Q: The target is an ankyrin repeat protein from Endopterygota.

Target sequence: MEEKKNSSVGLQIEAPSPTPDRMNFDIDLGNLPKPLTIEEKKYLLAVERGDVANVRRMLQKALRTKSVNINCVDSLGRGALTLAIDGENLEMVELLVIMGVETKDALLEAINQEFVEAVELLLEHEELIHKDGELYSWQKVDINTAQYSREITPLILAAHKNNYEIIKLLLDRGATLPQPHLSIQII

Starting minibinder: DDDDILYIIIYIIFLLIRFLNRKRRRRDDGDDDDRSRRRARRYLLMMLKLLIDLRREIVEDDDR

Computed backbone of the complex, before any changes:
């Protein structure tokens, strides 16, 4: 019976207990994000600084020792891939994607940054791993549950940015608007 | 852990096979493909570099 949804309440614990609490109370702290280890902080910092060689070594070490959760996030909820996209570092994005870092909302983040090459990379990556019979994330693949921000499809966001290059990339891959009875306001 | 390393190697090989098959299907006819070609080459080189490095890790473990 896990936190059926206290939706991120723990992200705002204001009181880091001064007590040493390697305690394993994780049960009642809500689903607080785990504190980053020193190695995870170094990993995210290396990504932010664009140190691709160091990040590659850290990712390889993490596979062997499990010392770094490659999907860890900082206090703002940003993972390594988000940081690489924010820094517009294509080589870093490539490394993270190939090493299996979760892509989650990375396509939308790349579109929001108007980082065209990252958009291309993420589209092509999803095409590589895609199974026939499933819809792509840039189609209306029932993102209805994550309603608010995920009513925005990649095509709608690209149109919002008025970025024709990204719009073309999406249309060439069959991006569509949600079906009409989803009552989407198209601009 | 060896299982995690093997999993990632298999995953990267899967990406590589799909990448090569897709490159075969893909027909380009424009010059904007220069950027696409450079990106594709970097992606390929990154996969190969990672495979080589990860394979060495496994070989060294076996020698132990």
């Amino acid at each position: 019976m896990e936190e059926k949804k206290n939706s991120s309440v723990g992200l705002q614990i204001e009181a880091p207990s001064p007590t040493p609490d390697r305690m394993n109370f994780d049960i009642d702290l809500g689903n607080l994000p785990k504190p980053l280890t020193i190695e995870e902080k170094k990993y995210l910092l290396a990504v932010e600084r664009g140190d691709v060689a160091n990040v590659r070594r850290m990712l390889q070490k993490a596979l062997r020792t499990k010392s770094v959760n490659i999907n860890c996030v900082d206090s703002l909820g940003r993972g390594a891939l988000t940081l690489a996209i924010d820094g517009e570092n294509l080589e870093m994005v490539e490394l993270l994607v190939i090493m299996g870092v979760e892509t989650k909302d990375a396509l939308l983040e790349a579109i929001n940054q108007e980082f065209v090459e990252a958009v291309e990379l993420l589209l092509e990556h999803e095409e590589l791993i895609h199974k026939d019979g499933e819809l792509y994330s840039w189609q209306k693949v029932d993102i209805n549950t994550a309603q608010y921000s995920r009513e925005i499809t990649p095509l709608i966001l690209a149109a919002h940015k008025n970025n024709y290059e990204i719009i073309k990339l999406l249309l060439d891959r069959g991006a569509t608007l949600p079906q009409p009875h989803l009552s989407i306001q198209i601009i | 852990d060896d299982d995690d390393i093997l999993y990632i190697i298999i995953y990267i090989i899967f990406l590589l096979i799909r990448f090569l098959n897709r490159k075969r299907r893909r027909r380009d006819d424009g010059d904007d493909d220069d950027r696409s070609r450079r990106r594709a080459r970097r992606y390929l080189l990154m996969m190969l570099k990672l495979l080589i490095d990860l394979r060495r890790e496994i070989v060294e473990d076996d020698d132990r």

A: Every structure and binding outcome here is a computed prediction, not a measurement.

Q: What's the likely effect of changing the binder's aspartate 1 to serine?

A: A predicted gain in binding, so this variant becomes the incumbent, the design that further mutations build on. Like Asp1, Ser1 makes backbone-to-backbone hydrogen bonds with the target's Leu63 and Arg64, so the contacts don't explain the gain.

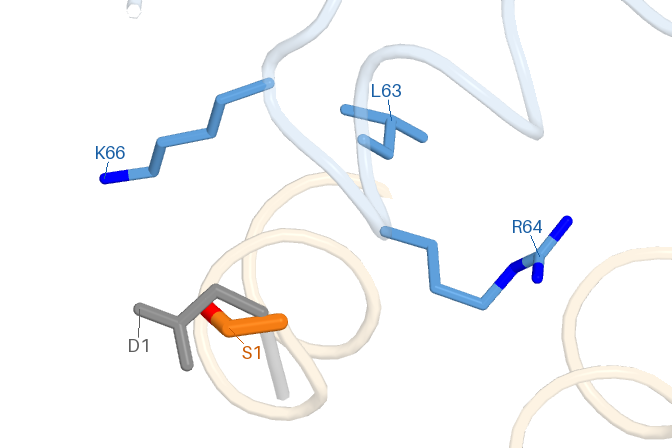
Aspartate 1 to serine, with the old side chain gray, the new one orange, and target Leu63, Arg64 and Lys66 blue. Here and below, any dashes link polar atoms that lie close in one sampled model; the text goes by what most predictions agree on, which may be fewer bonds.

Q: Does a variant with isoleucine 5 to leucine, arginine 26 to glutamate and glutamate 57 to arginine hold on more tightly?

A: Seemingly not; its predicted grip loosens sharply, with no reliable placement. In the incumbent, Ile5 rests against the target's Leu63 and Arg64, while Arg26 and Glu57 form salt bridges with target Glu124 and Arg64, respectively. Reversing both charges may turn attraction into repulsion, though no mutation is isolated.

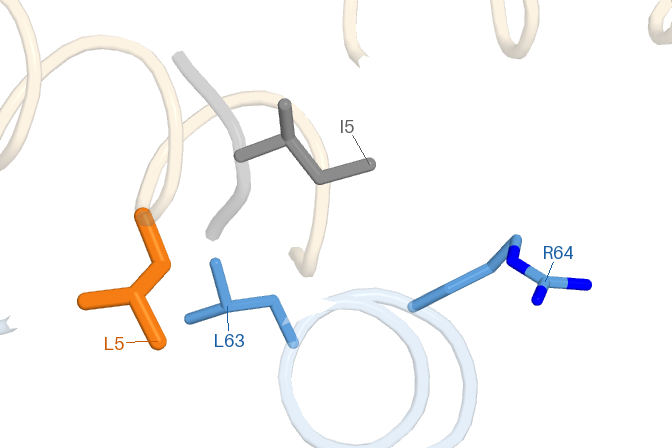
Isoleucine 5 to leucine, overlaid on the earlier pose beside target Leu63 and Arg64.

Q: Relative to the incumbent, is binding tighter or looser with aspartate 4 to leucine, isoleucine 12 to tryptophan and phenylalanine 19 to tyrosine?

A: Far looser, by prediction, and the binder's position becomes uncertain. Leucine cannot keep Asp4's salt bridge to target Lys66. Ile12 and Phe19 lie against target Ile98 and Leu128, respectively, where larger replacements may not fit. Any of these could be responsible.

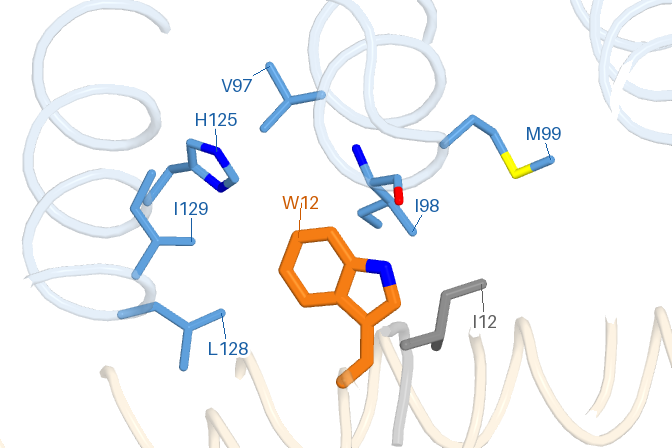
Isoleucine 12 to tryptophan, with target Ile98, Met99, His125 and Leu128.

Q: Tell me if tyrosine 11 to phenylalanine, phenylalanine 14 to threonine and serine 36 to glutamate compromise binding.

A: Yes, predicted binding is badly compromised, and no convincing complex emerges. The incumbent's Tyr11 only grazes the target around Ile98 and His125, Phe14 leans on target Ile129, and Ser36 has no steady partner. These modest contacts don't readily explain so large a loss.

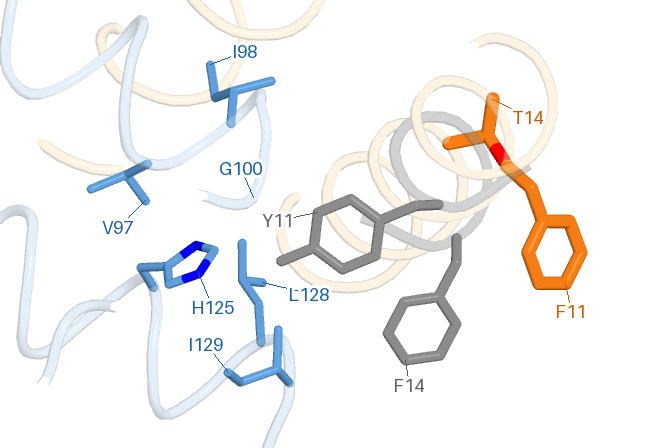
Tyrosine 11 to phenylalanine and phenylalanine 14 to threonine, overlaid on the earlier pose near target Ile98, His125 and Ile129.

Q: What's the likely effect of isoleucine 8 to arginine, arginine 39 to valine and leucine 50 to valine?

A: A large predicted gain, and all three are carried forward. Arg8 keeps isoleucine's packing against the target's Leu63 and Met99 and adds hydrogen bonds to the backbone of its Ile98 and Met99. Arginine suits both jobs, having a long nonpolar stem and a polar tip.

Val39 gives up salt bridges to target Glu120 and Glu124 but nestles against Glu117, Glu120 and Leu121. Val50 touches only target Ile98, where leucine also reaches Arg56, Leu95 and Met99. The smaller side chains may let the helices settle differently, since binder Arg22 gains a salt bridge to target Glu124 and binder Ser36 a hydrogen bond to target Glu120. The credit belongs to the set.

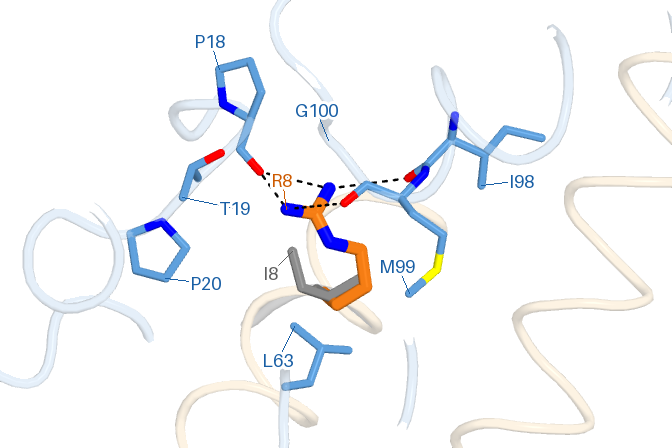
Isoleucine 8 to arginine, with the old binder overlaid on the new pose near target Leu63, Ile98 and Met99.

Q: Does the binder hold on more tightly with arginine 42 to serine, methionine 46 to histidine and aspartate 53 to serine?

A: Seemingly not; its modelled grip is far weaker, with no dependable pose. The serines remove salt bridges from Arg42 to target Glu94 and from Asp53 to target Arg56. Histidine replaces a methionine lying across the target's Glu91, Glu94, Leu95 and Ile98. This step cannot separate those effects.

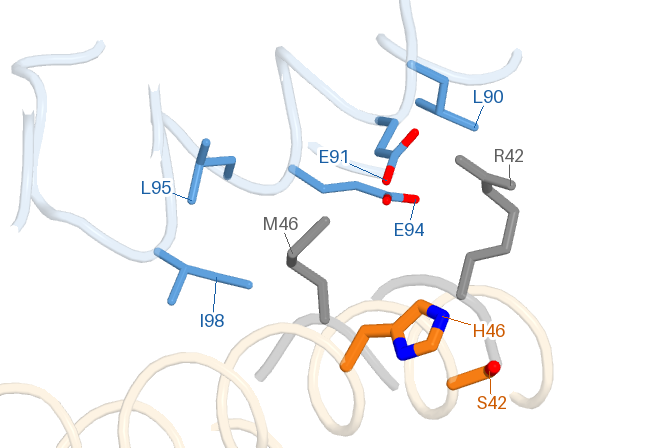
Methionine 46 to histidine and arginine 42 to serine, overlaid on the earlier pose near target Leu90, Glu94 and Leu95.

Q: Is methionine 46 to histidine alone tighter or looser than the incumbent?

A: Much looser in the prediction, again without a trustworthy placement. In this sequence, a rigid, polar ring seems unable to stand in for flexible methionine against target Leu95 and Ile98. This mutation could by itself account for the previous loss.

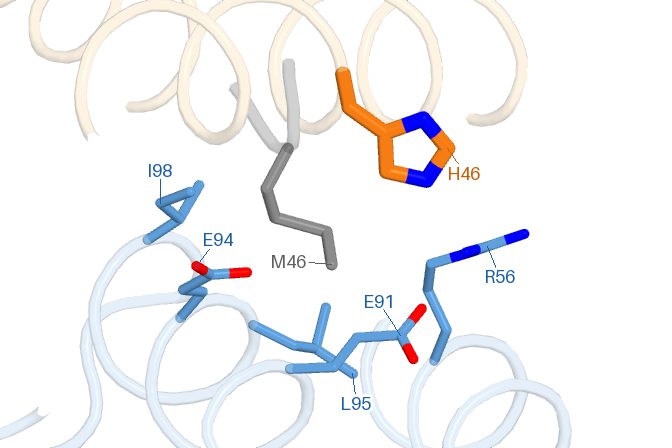
Methionine 46 to histidine, overlaid on the earlier pose near target Glu91, Glu94, Leu95 and Ile98.

Q: Tell me if arginine 18 to lysine compromises binding.

A: No, predicted binding is about the same, and the incumbent stays. Lys18 still rests on target Leu128 but loses arginine's hydrogen bonds to the backbone of target Leu128 and His130, suggesting that those bonds add little.

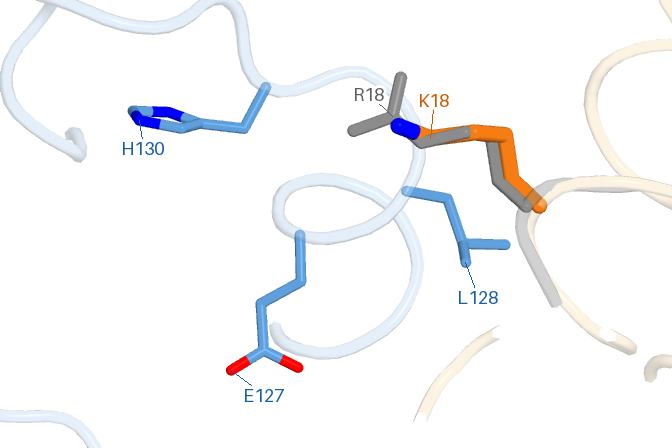
Arginine 18 to lysine, with target Glu127, Leu128 and His130.

Q: What's the likely effect of arginine 35 to leucine, arginine 42 to serine and arginine 55 to threonine?

A: A computed gain in binding, making this the incumbent. Leu35 keeps contact with the target's Val116 and Glu117 and trades a salt bridge with its Glu165 for nonpolar packing against its Leu169. Ser42 hydrogen-bonds to target Glu94, replacing arginine's salt bridge there and its packing against target Leu90 and Glu94. Position 55 has no steady contact before or after. Leucine's hydrophobic fit may help, but its share is unknown.

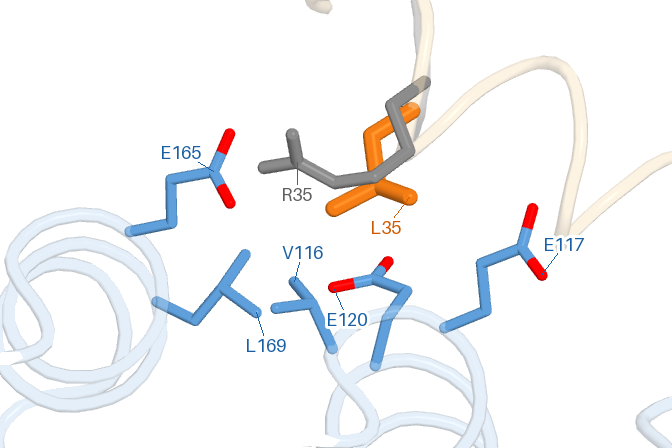
Arginine 35 to leucine, with target Val116, Glu117, Glu165 and Leu169.

Q: Does a variant with aspartate 3 to glutamate, tyrosine 43 to leucine and methionine 46 to histidine hold on more tightly?

A: Seemingly not; its expected grip loosens greatly, and its placement is unresolved. Asp3 has no steady partner, but Tyr43 spans the target's Ile98, Leu121, Glu124, His125 and Leu128 and hydrogen-bonds to that histidine. Replacing it along with binder Met46 may disrupt the middle of the interface.

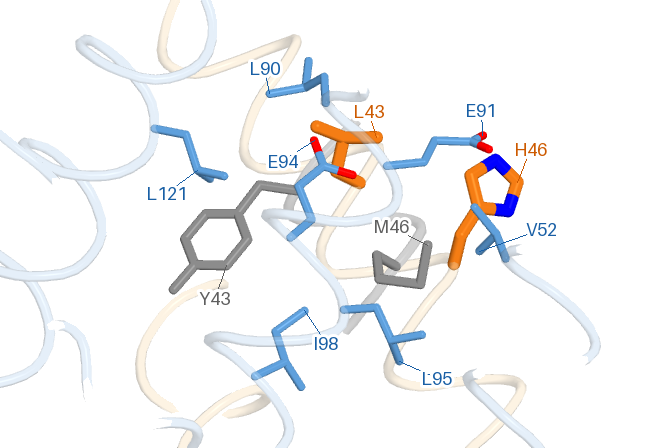
Tyrosine 43 to leucine and methionine 46 to histidine, overlaid on the earlier pose near target Glu94, Ile98 and Leu121.

Q: Relative to the present incumbent, is methionine 46 to histidine alone tighter or looser?

A: Neither; predicted affinity roughly matches, and Met46 stays. His46 keeps methionine's packing partners and adds hydrogen bonds to target Arg56 and Glu94, while binder Asp53 loses its salt bridge to that arginine. The contrast with the earlier loss suggests that context matters. Perhaps serine at binder position 42, a helical turn away, makes room, although that pair also appears in the poorly faring variant with aspartate 53 to serine.

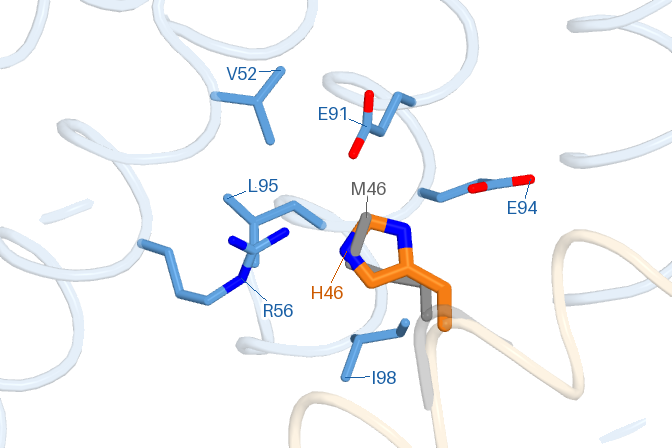
Methionine 46 to histidine, with target Arg56, Glu94, Leu95 and Ile98.

Q: Tell me if tyrosine 43 to leucine alone compromises binding.

A: Yes, modelled binding suffers severely, with no credible docking. Leucine cannot supply tyrosine's hydrogen bond to target His125 and is probably too short to bridge target Ile98, Leu121 and Leu128. Being hydrophobic seems insufficient here.

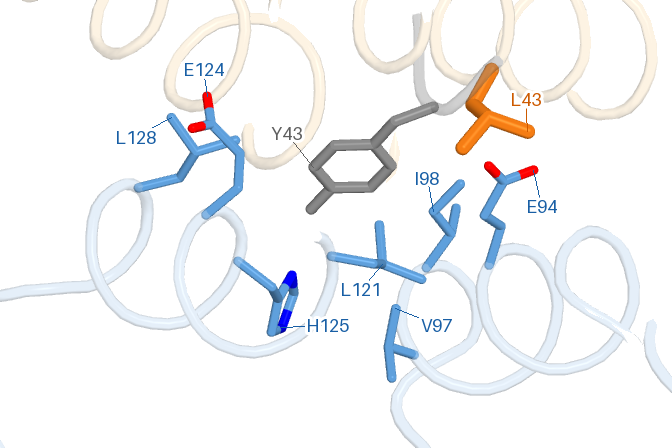
Tyrosine 43 to leucine, overlaid on the earlier pose near target Ile98, Leu121, His125 and Leu128.

Q: What's the likely effect of phenylalanine 14 to aspartate, serine 36 to threonine and lysine 49 to serine?

A: No real change is predicted, so none is kept. Asp14 loses only a glancing contact with target Leu128 and Ile129. Thr36 packs against target Glu120 instead of hydrogen-bonding to it. Ser49 replaces a positive charge near target Arg56 with a hydrogen bond. Small gains and losses may cancel.

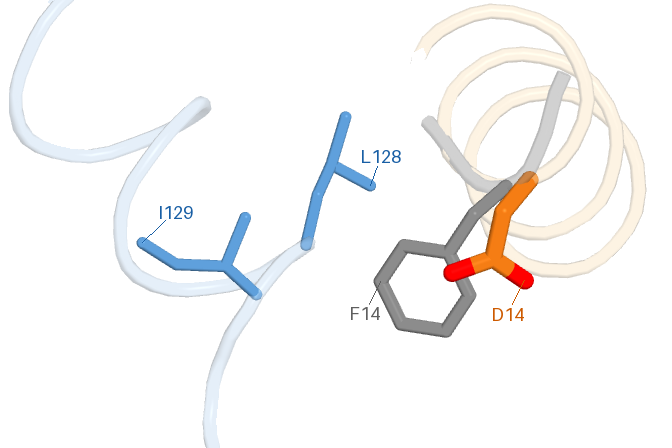
Phenylalanine 14 to aspartate, with target Leu128 and Ile129.

Q: Does the binder hold on more tightly with phenylalanine 19 to tyrosine, tyrosine 43 to leucine and leucine 54 to glutamate?

A: Seemingly not; its computed grip is far weaker and its pose uncertain. Losing Tyr43 is already enough for that. The effects of altering Phe19, against target Leu128, and Leu54, against target Gln60 and Leu63, therefore stay hidden.

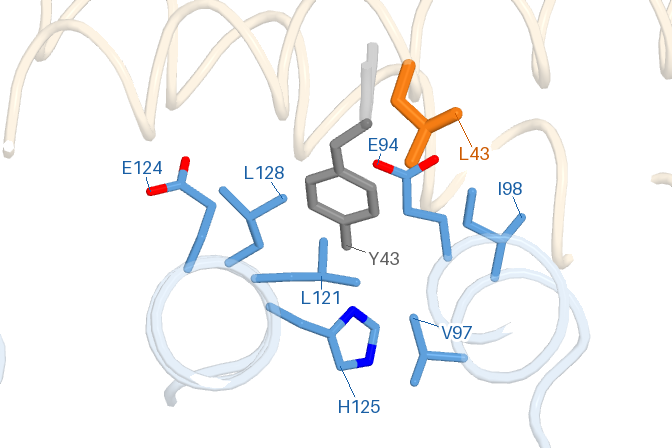
Tyrosine 43 to leucine, overlaid on the earlier pose beside target Ile98, Glu124 and His125.

Q: Is binding tighter or looser with arginine 18 to lysine, arginine 26 to valine and tyrosine 43 to proline?

A: Far looser, as modelled. Lys18 still touches target Leu128, but Val26 loses arginine's salt bridge to target Glu124, and Pro43 reaches only target Glu94. Proline gives up tyrosine's broad contact and tends to distort helices, making it the likeliest cause.

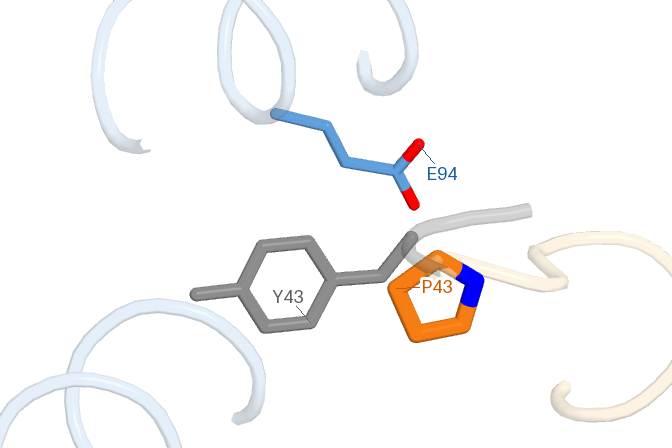
Tyrosine 43 to proline, with the old binder overlaid on the new pose beside target Glu94.

Q: Tell me if arginine 18 to tyrosine, arginine 26 to histidine and tyrosine 43 to leucine compromise binding.

A: Yes, predicted binding falls steeply, leaving no clear bound arrangement. Arg18's hydrogen bond to the backbone of target Leu128 and Arg26's salt bridge to target Glu124 are at risk, but leucine at binder position 43 could explain the result alone.

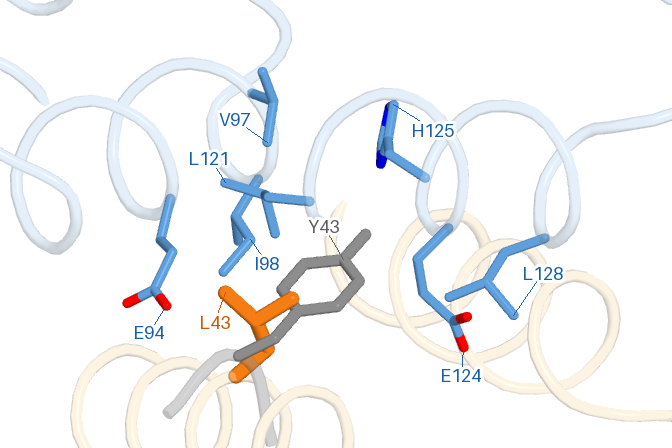
Tyrosine 43 to leucine, overlaid on the earlier pose among target Leu121, His125 and Leu128.

Q: What's the likely effect of serine 1 to valine, isoleucine 5 to tyrosine and methionine 47 to phenylalanine?

A: A large predicted loss, with no reliable complex. The incumbent's Ser1 and Ile5 meet target Leu63 and Arg64, through backbone bonds and packing respectively, while its Met47 touches target Ile98. The aromatic rings may crowd these sites, but no single cause is established.

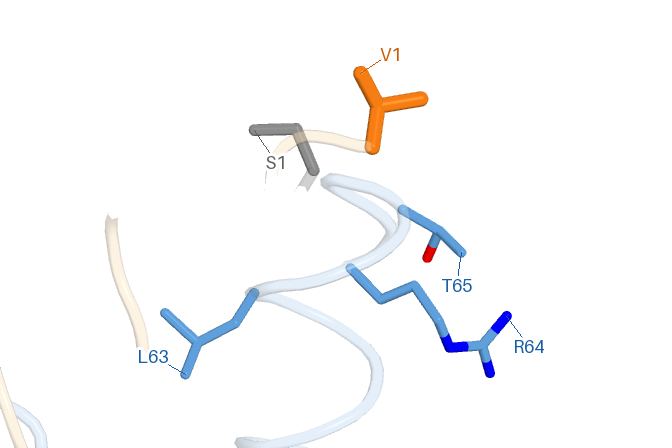
Serine 1 to valine, overlaid on the earlier pose near target Leu63, Arg64 and Thr65.

Q: Which design comes out best?

A: The incumbent, predicted to bind far better than the start. It carries aspartate 1 to serine, isoleucine 8 to arginine, arginine 35 to leucine, arginine 39 to valine, arginine 42 to serine, leucine 50 to valine and arginine 55 to threonine.

Final sequence: SDDDILYRIIYIIFLLIRFLNRKRRRRDDGDDDDLSRRVARSYLLMMLKVLIDLTREIVEDDDR

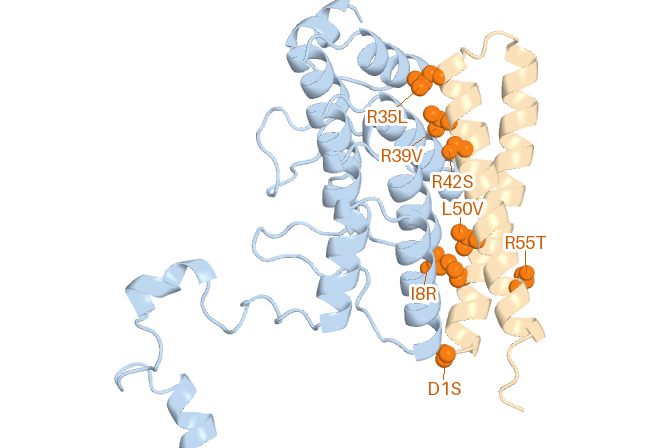
The whole final complex, with the target pale blue, the binder pale orange and side chains that differ from the start as orange spheres.

Q: What does this target want from a binder?

A: The predictions most clearly favor tyrosine at binder position 43, covering the target's Ile98, Leu121 and Leu128 and hydrogen-bonding to its His125. Around it sit the binder's nonpolar Ile12, Leu15, Phe19, Met46 and Met47. Methionine is the safer choice at 46, where tolerance of histidine depends on the surrounding sequence.

They also favor, as groups, arginine at 8 reaching the target's backbone with compact valines at 39 and 50, and leucine at 35 with serine at 42 and threonine at 55. Positions 14, 18, 36 and 49 accept at least some substitutions.

They argue against leucine at 43 and, less directly, proline there. Reversed charges at 26 and 57 and bulky aromatics at 5, 12 and 47 also look risky, though that evidence comes only from combined mutations.